# Designing a minibinder for molybdopterin converting factor

A phenylalanine on a strand of molybdopterin converting factor from Thermogladius calderae marks this binding site. It shares a nonpolar surface with a proline and a tryptophan, bordered by charged helices.

Target sequence: MTLIVRAELVEGDIAGRLKGILEEVSKTAVDKEVGGVEVFMGVVKGRVGGFKVEKLVYTAYKEVAERVLERIAREEAEKNSLEAVVILHRLGEVRPGEATVIIVAAGRGRDEVNRATRVIIDRVKKEAPIFKLEVREDGEYWVIGDETRVKRARS

Starting binder, 67 residues: MKERLEELDRLFDEVPEGEEAEAFIEVLRRWKEFFERIEEESEEEEDEEDDEFSRFTIEKLKEFIFN

Modelled complex:
């Protein structure tokens, strides 16, 4: 069985794809030393800074962003001796409660998959060429990294 | 790539003064590092995909800064 390394920017629902990904990973694991699979799912927060969030908008040049995400997945899979890494990231409008990103990492044990998943999450947020706009009841905010927000000026 | 980096450098000079100026500068710095990494990974002539990406990105950065 070959290493699963895949990344995709998806304009539609990604949570619904998780079952199929886990089945694929599990099937690949039958002949391998896979003892742990970890899933991280980022979700749009309903409130930020005491304000209601209406939606997030992700914008990217798809082909280059997917190339960057796949490189992150491949590098971390190799570094941590993982058998699978899959990254799905939403593109376009995403509403509160909906998944924004899904990371699946499969490897020998929980230490490897936990460590890899955390690093992958951090690298996606720091390195992926994806613009994030947060639309709140009090205005629109460009989101930089994890926590920095710059309010969009109105015309 | 040289043209792309020159355009990005001009954006540094165009950032409006104000309480958000440092955040805008940090965004530009991160994207400049990204462009430089693409340049380092490509020892050959720049392809069309990277050119389209850089033009898309600079347009978005202008939108980000000037709203």
């Amino acid at each position: 069985m070959t290493l699963i390394v895949r990344a995709e920017l998806v304009e539609g629902d990604i949570a619904g794809r998780l079952k199929g990904i886990l089945e694929e990973v599990s099937k690949t694991a039958v002949d391998k030393e896979v003892g742990g699979v970890e899933v991280f799912m980022g979700v749009v927060k309903g409130r930020v800074g005491g304000f209601k969030v209406e939606k997030l908008v992700y914008t990217a040049y798809k082909e280059v962003a997917e190339r960057v995400l796949e490189r992150i997945a491949r590098e971390e899979a190799e570094k941590n001796s993982l058998e699978a890494v899959v990254i799905l990231h939403r593109l376009g409008e995403v509403r509160p409660g909906e998944a924004t990103v899904i990371i699946v990492a499969a490897g020998r044990g929980r230490d490897e998959v936990n460590r890899a998943t955390r690093v992958i999450i951090d690298r996606v947020k720091k390195e992926a060429p994806i613009f994030k706009l947060e639309v709140r009841e009090d205005g629109e905010y460009w989101v930089i990294g994890d926590e920095t927000r710059v309010k969009r000026a109105r015309s | 790539m040289k043209e792309r980096l020159e355009e990005l450098d001009r954006l540094f000079d165009e950032v409006p003064e104000g309480e958000e100026a440092e955040a805008f500068i940090e965004v530009l710095r991160r994207w400049k590092e990204f462009f430089e990494r693409i340049e380092e990974e490509s020892e050959e002539e720049e392809d069309e995909e990277d050119d389209e990406f850089s033009r898309f990105t600079i347009e978005k950065l202008k939108e980000f800064i000037f709203n």

All structures and outcomes here come from computation, not experiment. The binder's second and third helices face the target. Each round swaps binder residues in the best design so far, called the reference.

## Round 1: E20D and F56D

Binder E20 rests against target V150, and F56 against target T59, A60 and Y61. The model suggests that these swaps greatly loosen binding. No reliable pose emerges. Replacing a packed ring with a small charge is plausibly costly, but E20D may contribute.

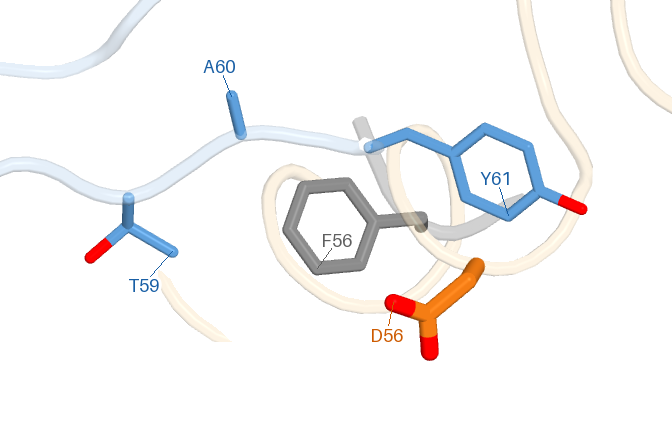
F56D overlaid on the earlier pose near T59, A60 and Y61, with the old side chain gray, the new orange and target residues blue. Here and below, any dashes link polar atoms that lie close in one sampled model; the text goes by what most predictions agree on, which may be fewer bonds.

## Round 2: F64I

Binder F64 leans on target W142. The variant is predicted to be the stronger binder and becomes the reference. I64 touches both F131 and W142, while binder K60 and E63 also reach W142. The smaller, branched side chain probably lets the helix settle closer.

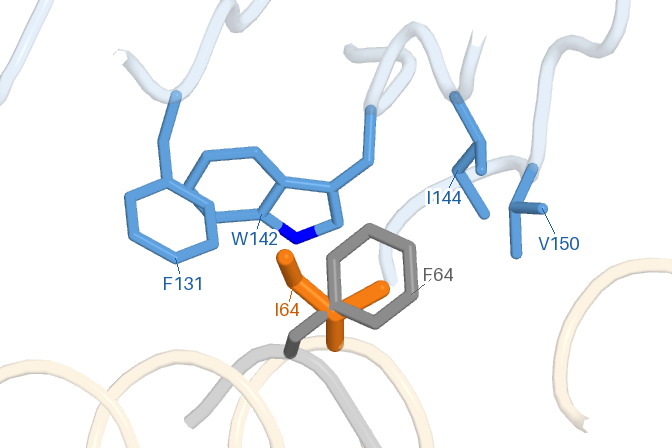
F64I with target F131, W142, I144 and V150.

## Round 3: F56W, K60Q and L61V

Binder F56 now covers target A60, Y61 and F131, K60 lies against F131 and W142, and L61 grazes F131. The predicted interaction is sharply weakened, with no dependable placement. Tryptophan may crowd its site, though all three swaps disturb the packing around F131.

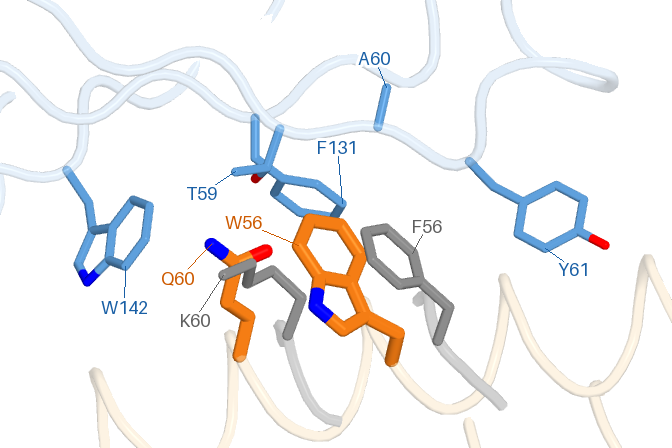
F56W and K60Q overlaid on the earlier pose, with target T59, A60, Y61, F131 and W142.

## Round 4: F53M and E63Q

Binder F53 nestles among target Y61, V64 and P129; E63 touches W142 and forms a salt bridge with R152. The modeled variant engages the target far less strongly, and its position is uncertain. Flexible methionine may fill the ring's space poorly, but the pair also removes a charge.

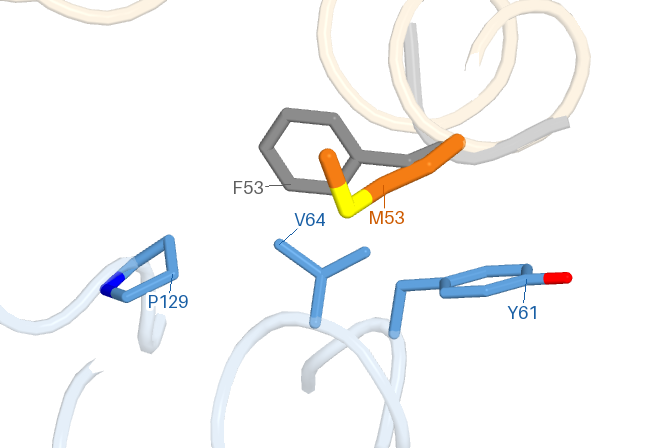
F53M overlaid on the earlier pose, with target Y61, V64 and P129.

## Round 5: R37F and E63I

Binder R37 sits near the like-charged target R71, while E63 pairs with R152. These swaps severely impair predicted binding, leaving no trustworthy pose. Any relief of repulsion may be outweighed by putting greasy side chains in charged surroundings.

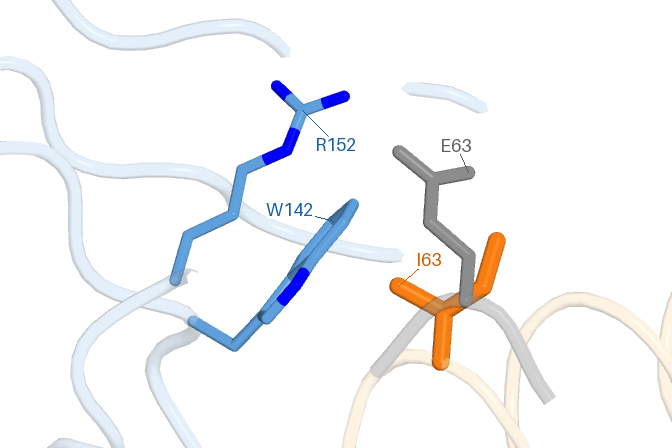
E63I with target W142 and R152.

## Round 6: F53Y

This swap adds a hydroxyl to the binder ring that meets target Y61, V64 and P129. The variant is expected to bind worse and is dropped. Y53 keeps those neighbors, but binder K60 loses W142. The hydroxyl probably fits this nonpolar spot poorly and nudges the helix.

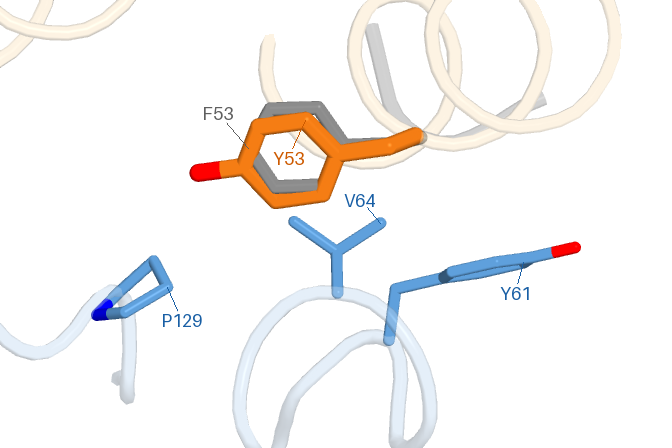
F53Y with target Y61, V64 and P129.

## Round 7: F56Y and L61S

Binder F56 lies over target A60, Y61 and F131, and L61 just brushes F131. The model suggests much looser binding, without a credible arrangement. Both swaps add polarity, and serine may also weaken the helix.

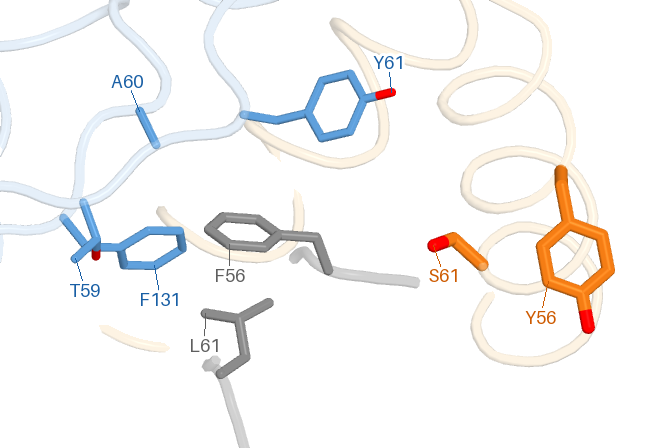
F56Y and L61S overlaid on the earlier pose, with target T59, A60, Y61 and F131.

## Round 8: A23P and F56M

Binder A23 skims target I144 and T148, while F56 sits against A60, Y61 and F131. This variant is predicted to be a far weaker binder and has no settled pose. Proline interrupts helical hydrogen bonding, so the missing ring need not be the cause.

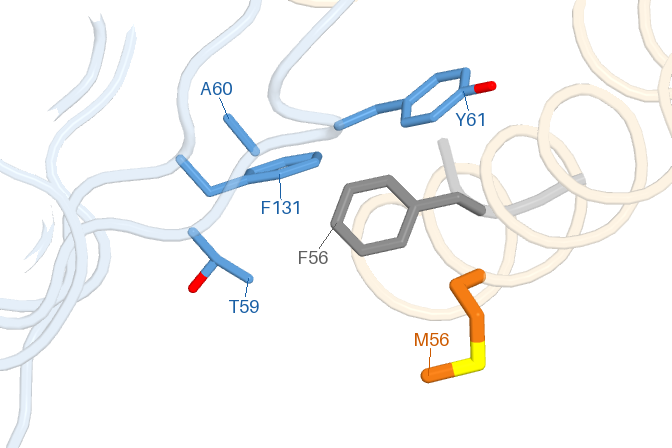
F56M with target T59, A60, Y61 and F131.

## Round 9: E20W, E46W and F56V

Binder E20 touches target V150, loop residue E46 has no lasting partner, and F56 covers A60, Y61 and F131. The computed interaction is greatly weakened, with no convincing placement. Valine may be too short to replace the ring, although two bulky tryptophans confound that reading.

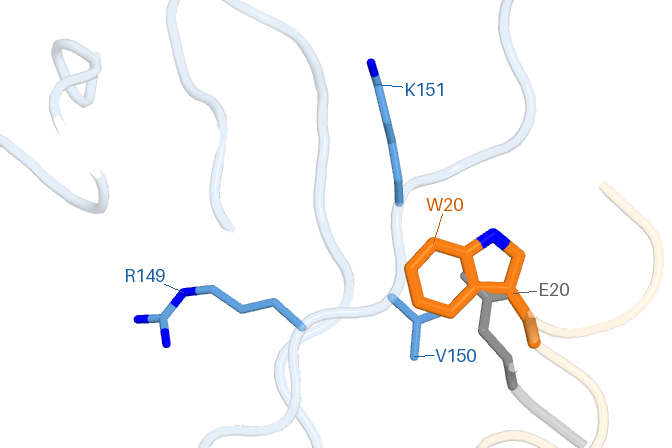
E20W with target R149, V150 and K151.

## Round 10: F24M, R30K and I64K

Binder F24 meets target V150, R30 grazes K126 and G145, and I64 sits on F131 and W142. The modeled variant engages the target much less strongly and cannot be placed reliably. Burying lysine's charge where isoleucine helped is a likely cause, though not an isolated one.

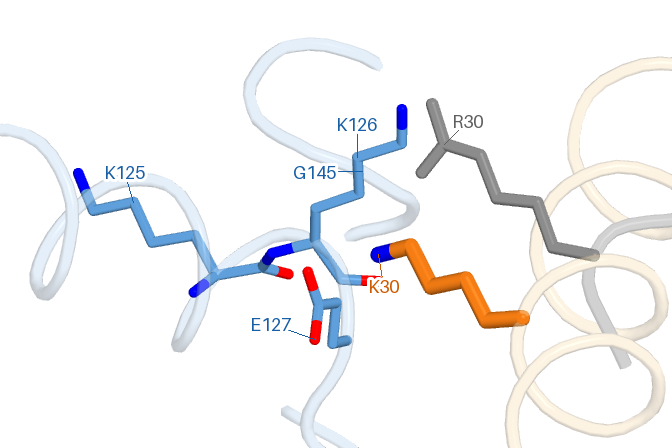
R30K overlaid on the earlier pose, with target K125, K126, E127 and G145.

## Round 11: F56I and E63V

Binder F56 contacts target A60, Y61 and F131, while E63 contacts W142 and R152. The pair badly impairs predicted binding, and the pose is unresolved. Isoleucine lacks the ring's flat face and valine cannot form a salt bridge; either could matter.

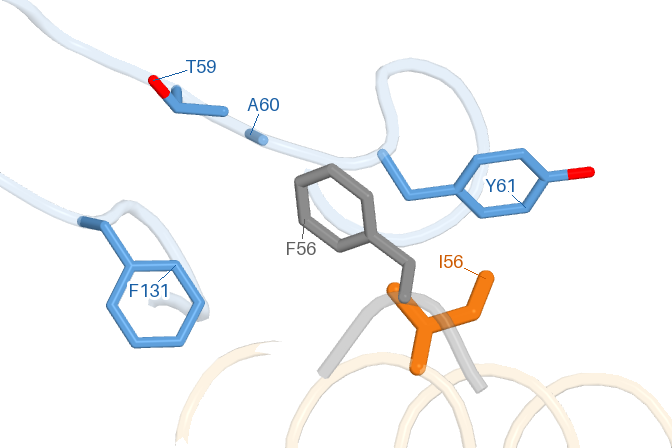
F56I with target T59, A60, Y61 and F131.

## Round 12: T57M and E63Q

Binder T57 only brushes target F131, and E63 again has its bridge to R152. The prediction shows no real gain or loss, so the reference stands.

M57 reaches P129 and F131, while Q63 loses the bridge and hardly meets W142. Elsewhere, binder W31 trades F131 for A128, I64 gains I144, F34 loses P129 and D50 loses R67. Unless M57 is compensating, E63's charge seems dispensable, which points toward F53M in round 4.

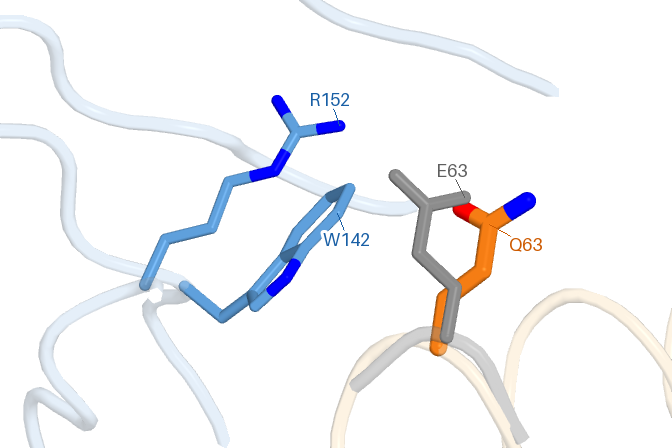
E63Q with target W142 and R152.

## Round 13: F34I and D50L

Binder F34 touches target V64, V68 and P129, and D50 forms a salt bridge with R67. The model suggests much tighter binding, and both swaps enter the reference.

I34 lies against target E127 and P129, and L50 covers V64. Binder W31 gains I130 and R37 shifts from R71 toward R123 and E127, while E20 loses V150 and E63 loses W142. Better nonpolar fit probably outweighs the lost bridge, but neither swap can claim the gain alone.

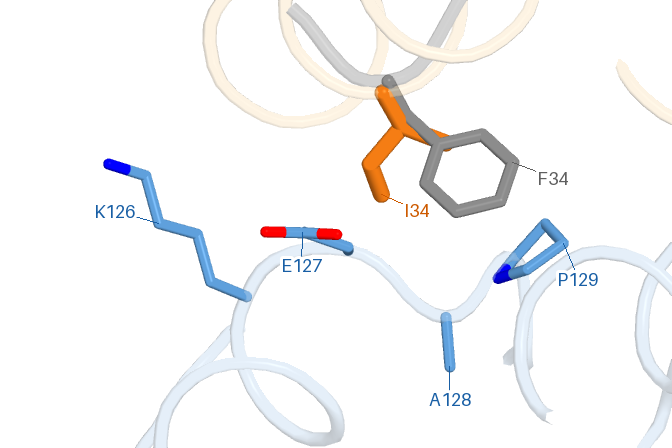
F34I, with the old binder overlaid on the new pose, beside target K126, E127, A128 and P129.

## Round 14: V27E, W31Y and K60I

Binder V27 touches target I144, W31 spans P129, I130 and F131, and K60 lies along F131 and W142. The variant is predicted to be the stronger binder, and all three swaps carry forward.

E27 keeps I144 and adds a hydrogen bond to the G145 backbone. Y31 retains P129 and F131, and I60 meets the same rings as lysine without its charge. Binder E20, A23 and F24 gain V150, T148 and I144 respectively, while D47 loses a bridge to R67. Together, the swaps may seat the second helix more snugly.

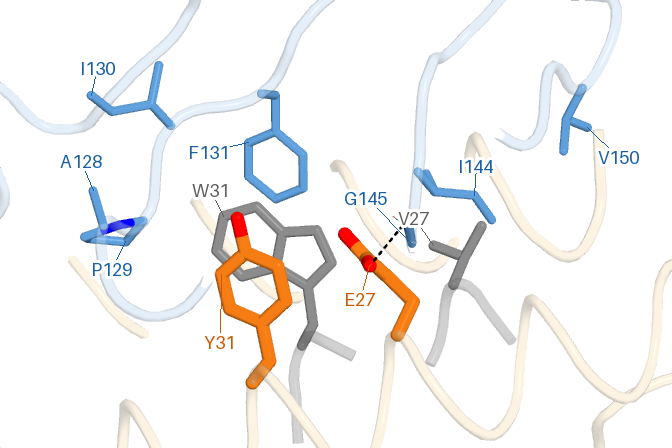
W31Y and V27E with target A128, P129, I130, F131, I144, G145 and V150.

## Round 15: F35M

Binder F35 has no persistent target contact. The predicted interaction is essentially preserved, and the reference stays. M35 likewise finds no partner, which probably explains the tolerance, although binder L50 slips off target V64.

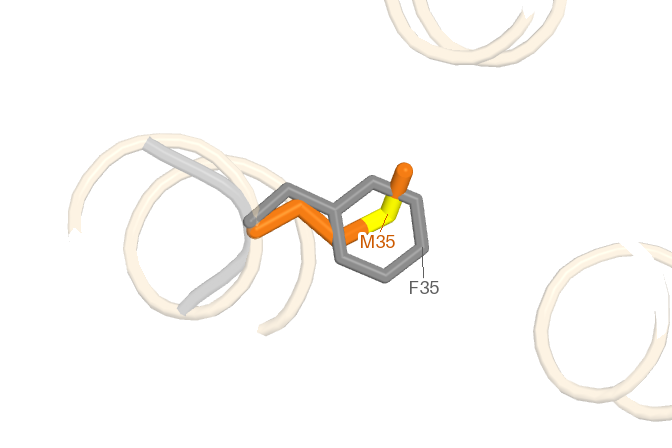
F35M, with no target residue near enough to draw.

## Round 16: F24L and I38L

Binder F24 covers target I144 and V150, and I38 touches V68. The modeled variant engages the target about as strongly as the reference, which is retained. L24 keeps only I144, L38 moves to V64, binder I64 loses I144, and E41 leaves the like-charged E75. Leucine apparently supplies adequate nonpolar cover at both positions.

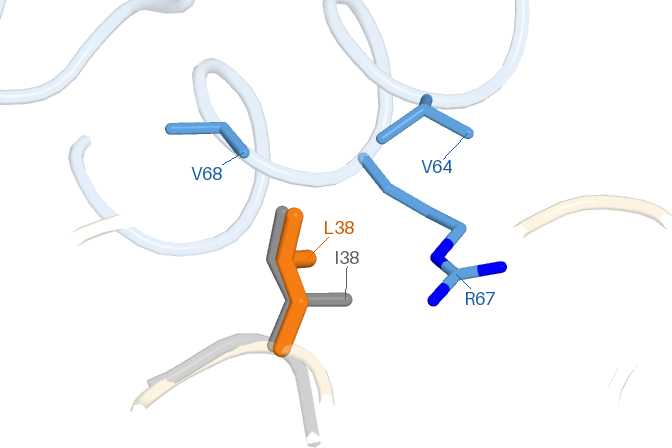
I38L with target V64, R67 and V68.

## The resulting design

The best design comes from round 14 and carries V27E, W31Y, F34I, D50L, K60I and F64I. It is predicted to bind far better than the start, with a confidently modeled interface.

Final sequence: MKERLEELDRLFDEVPEGEEAEAFIEELRRYKEIFERIEEESEEEEDEELDEFSRFTIEILKEIIFN

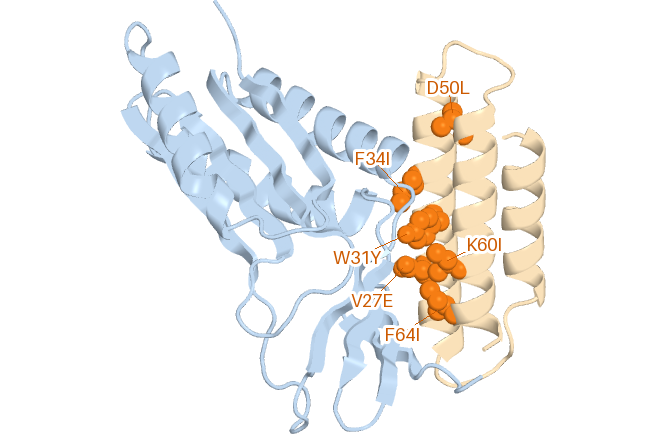
The final complex, with the target pale blue, the binder pale orange and side chains changed from the start as orange spheres.

## What this target wants

The predictions favor nonpolar cover over target P129, F131 and W142, supplied by an aromatic at binder position 31 and compact, branched side chains at 34, 60 and 64. Leucine at 50 suits target V64. Of these, only I64 was tested alone.

They also favor phenylalanine at binder 53 and 56, flanking target Y61. Even tyrosine is unfavorable at 53. Every replacement of F56 fared much worse, though always alongside other swaps.

At the rim, the favored design hydrogen bonds to the target backbone through binder E27, R30 and N67, and pairs E41 with target R71 and E49 with R67. Binder 24, 35 and 38 appear to tolerate conservative changes, and the salt bridges from 50 and 63 seem negotiable. The predictions argue against charge at 56 or 64, proline within a contacting helix, and greasy replacements at 63, although each was seen only in combination.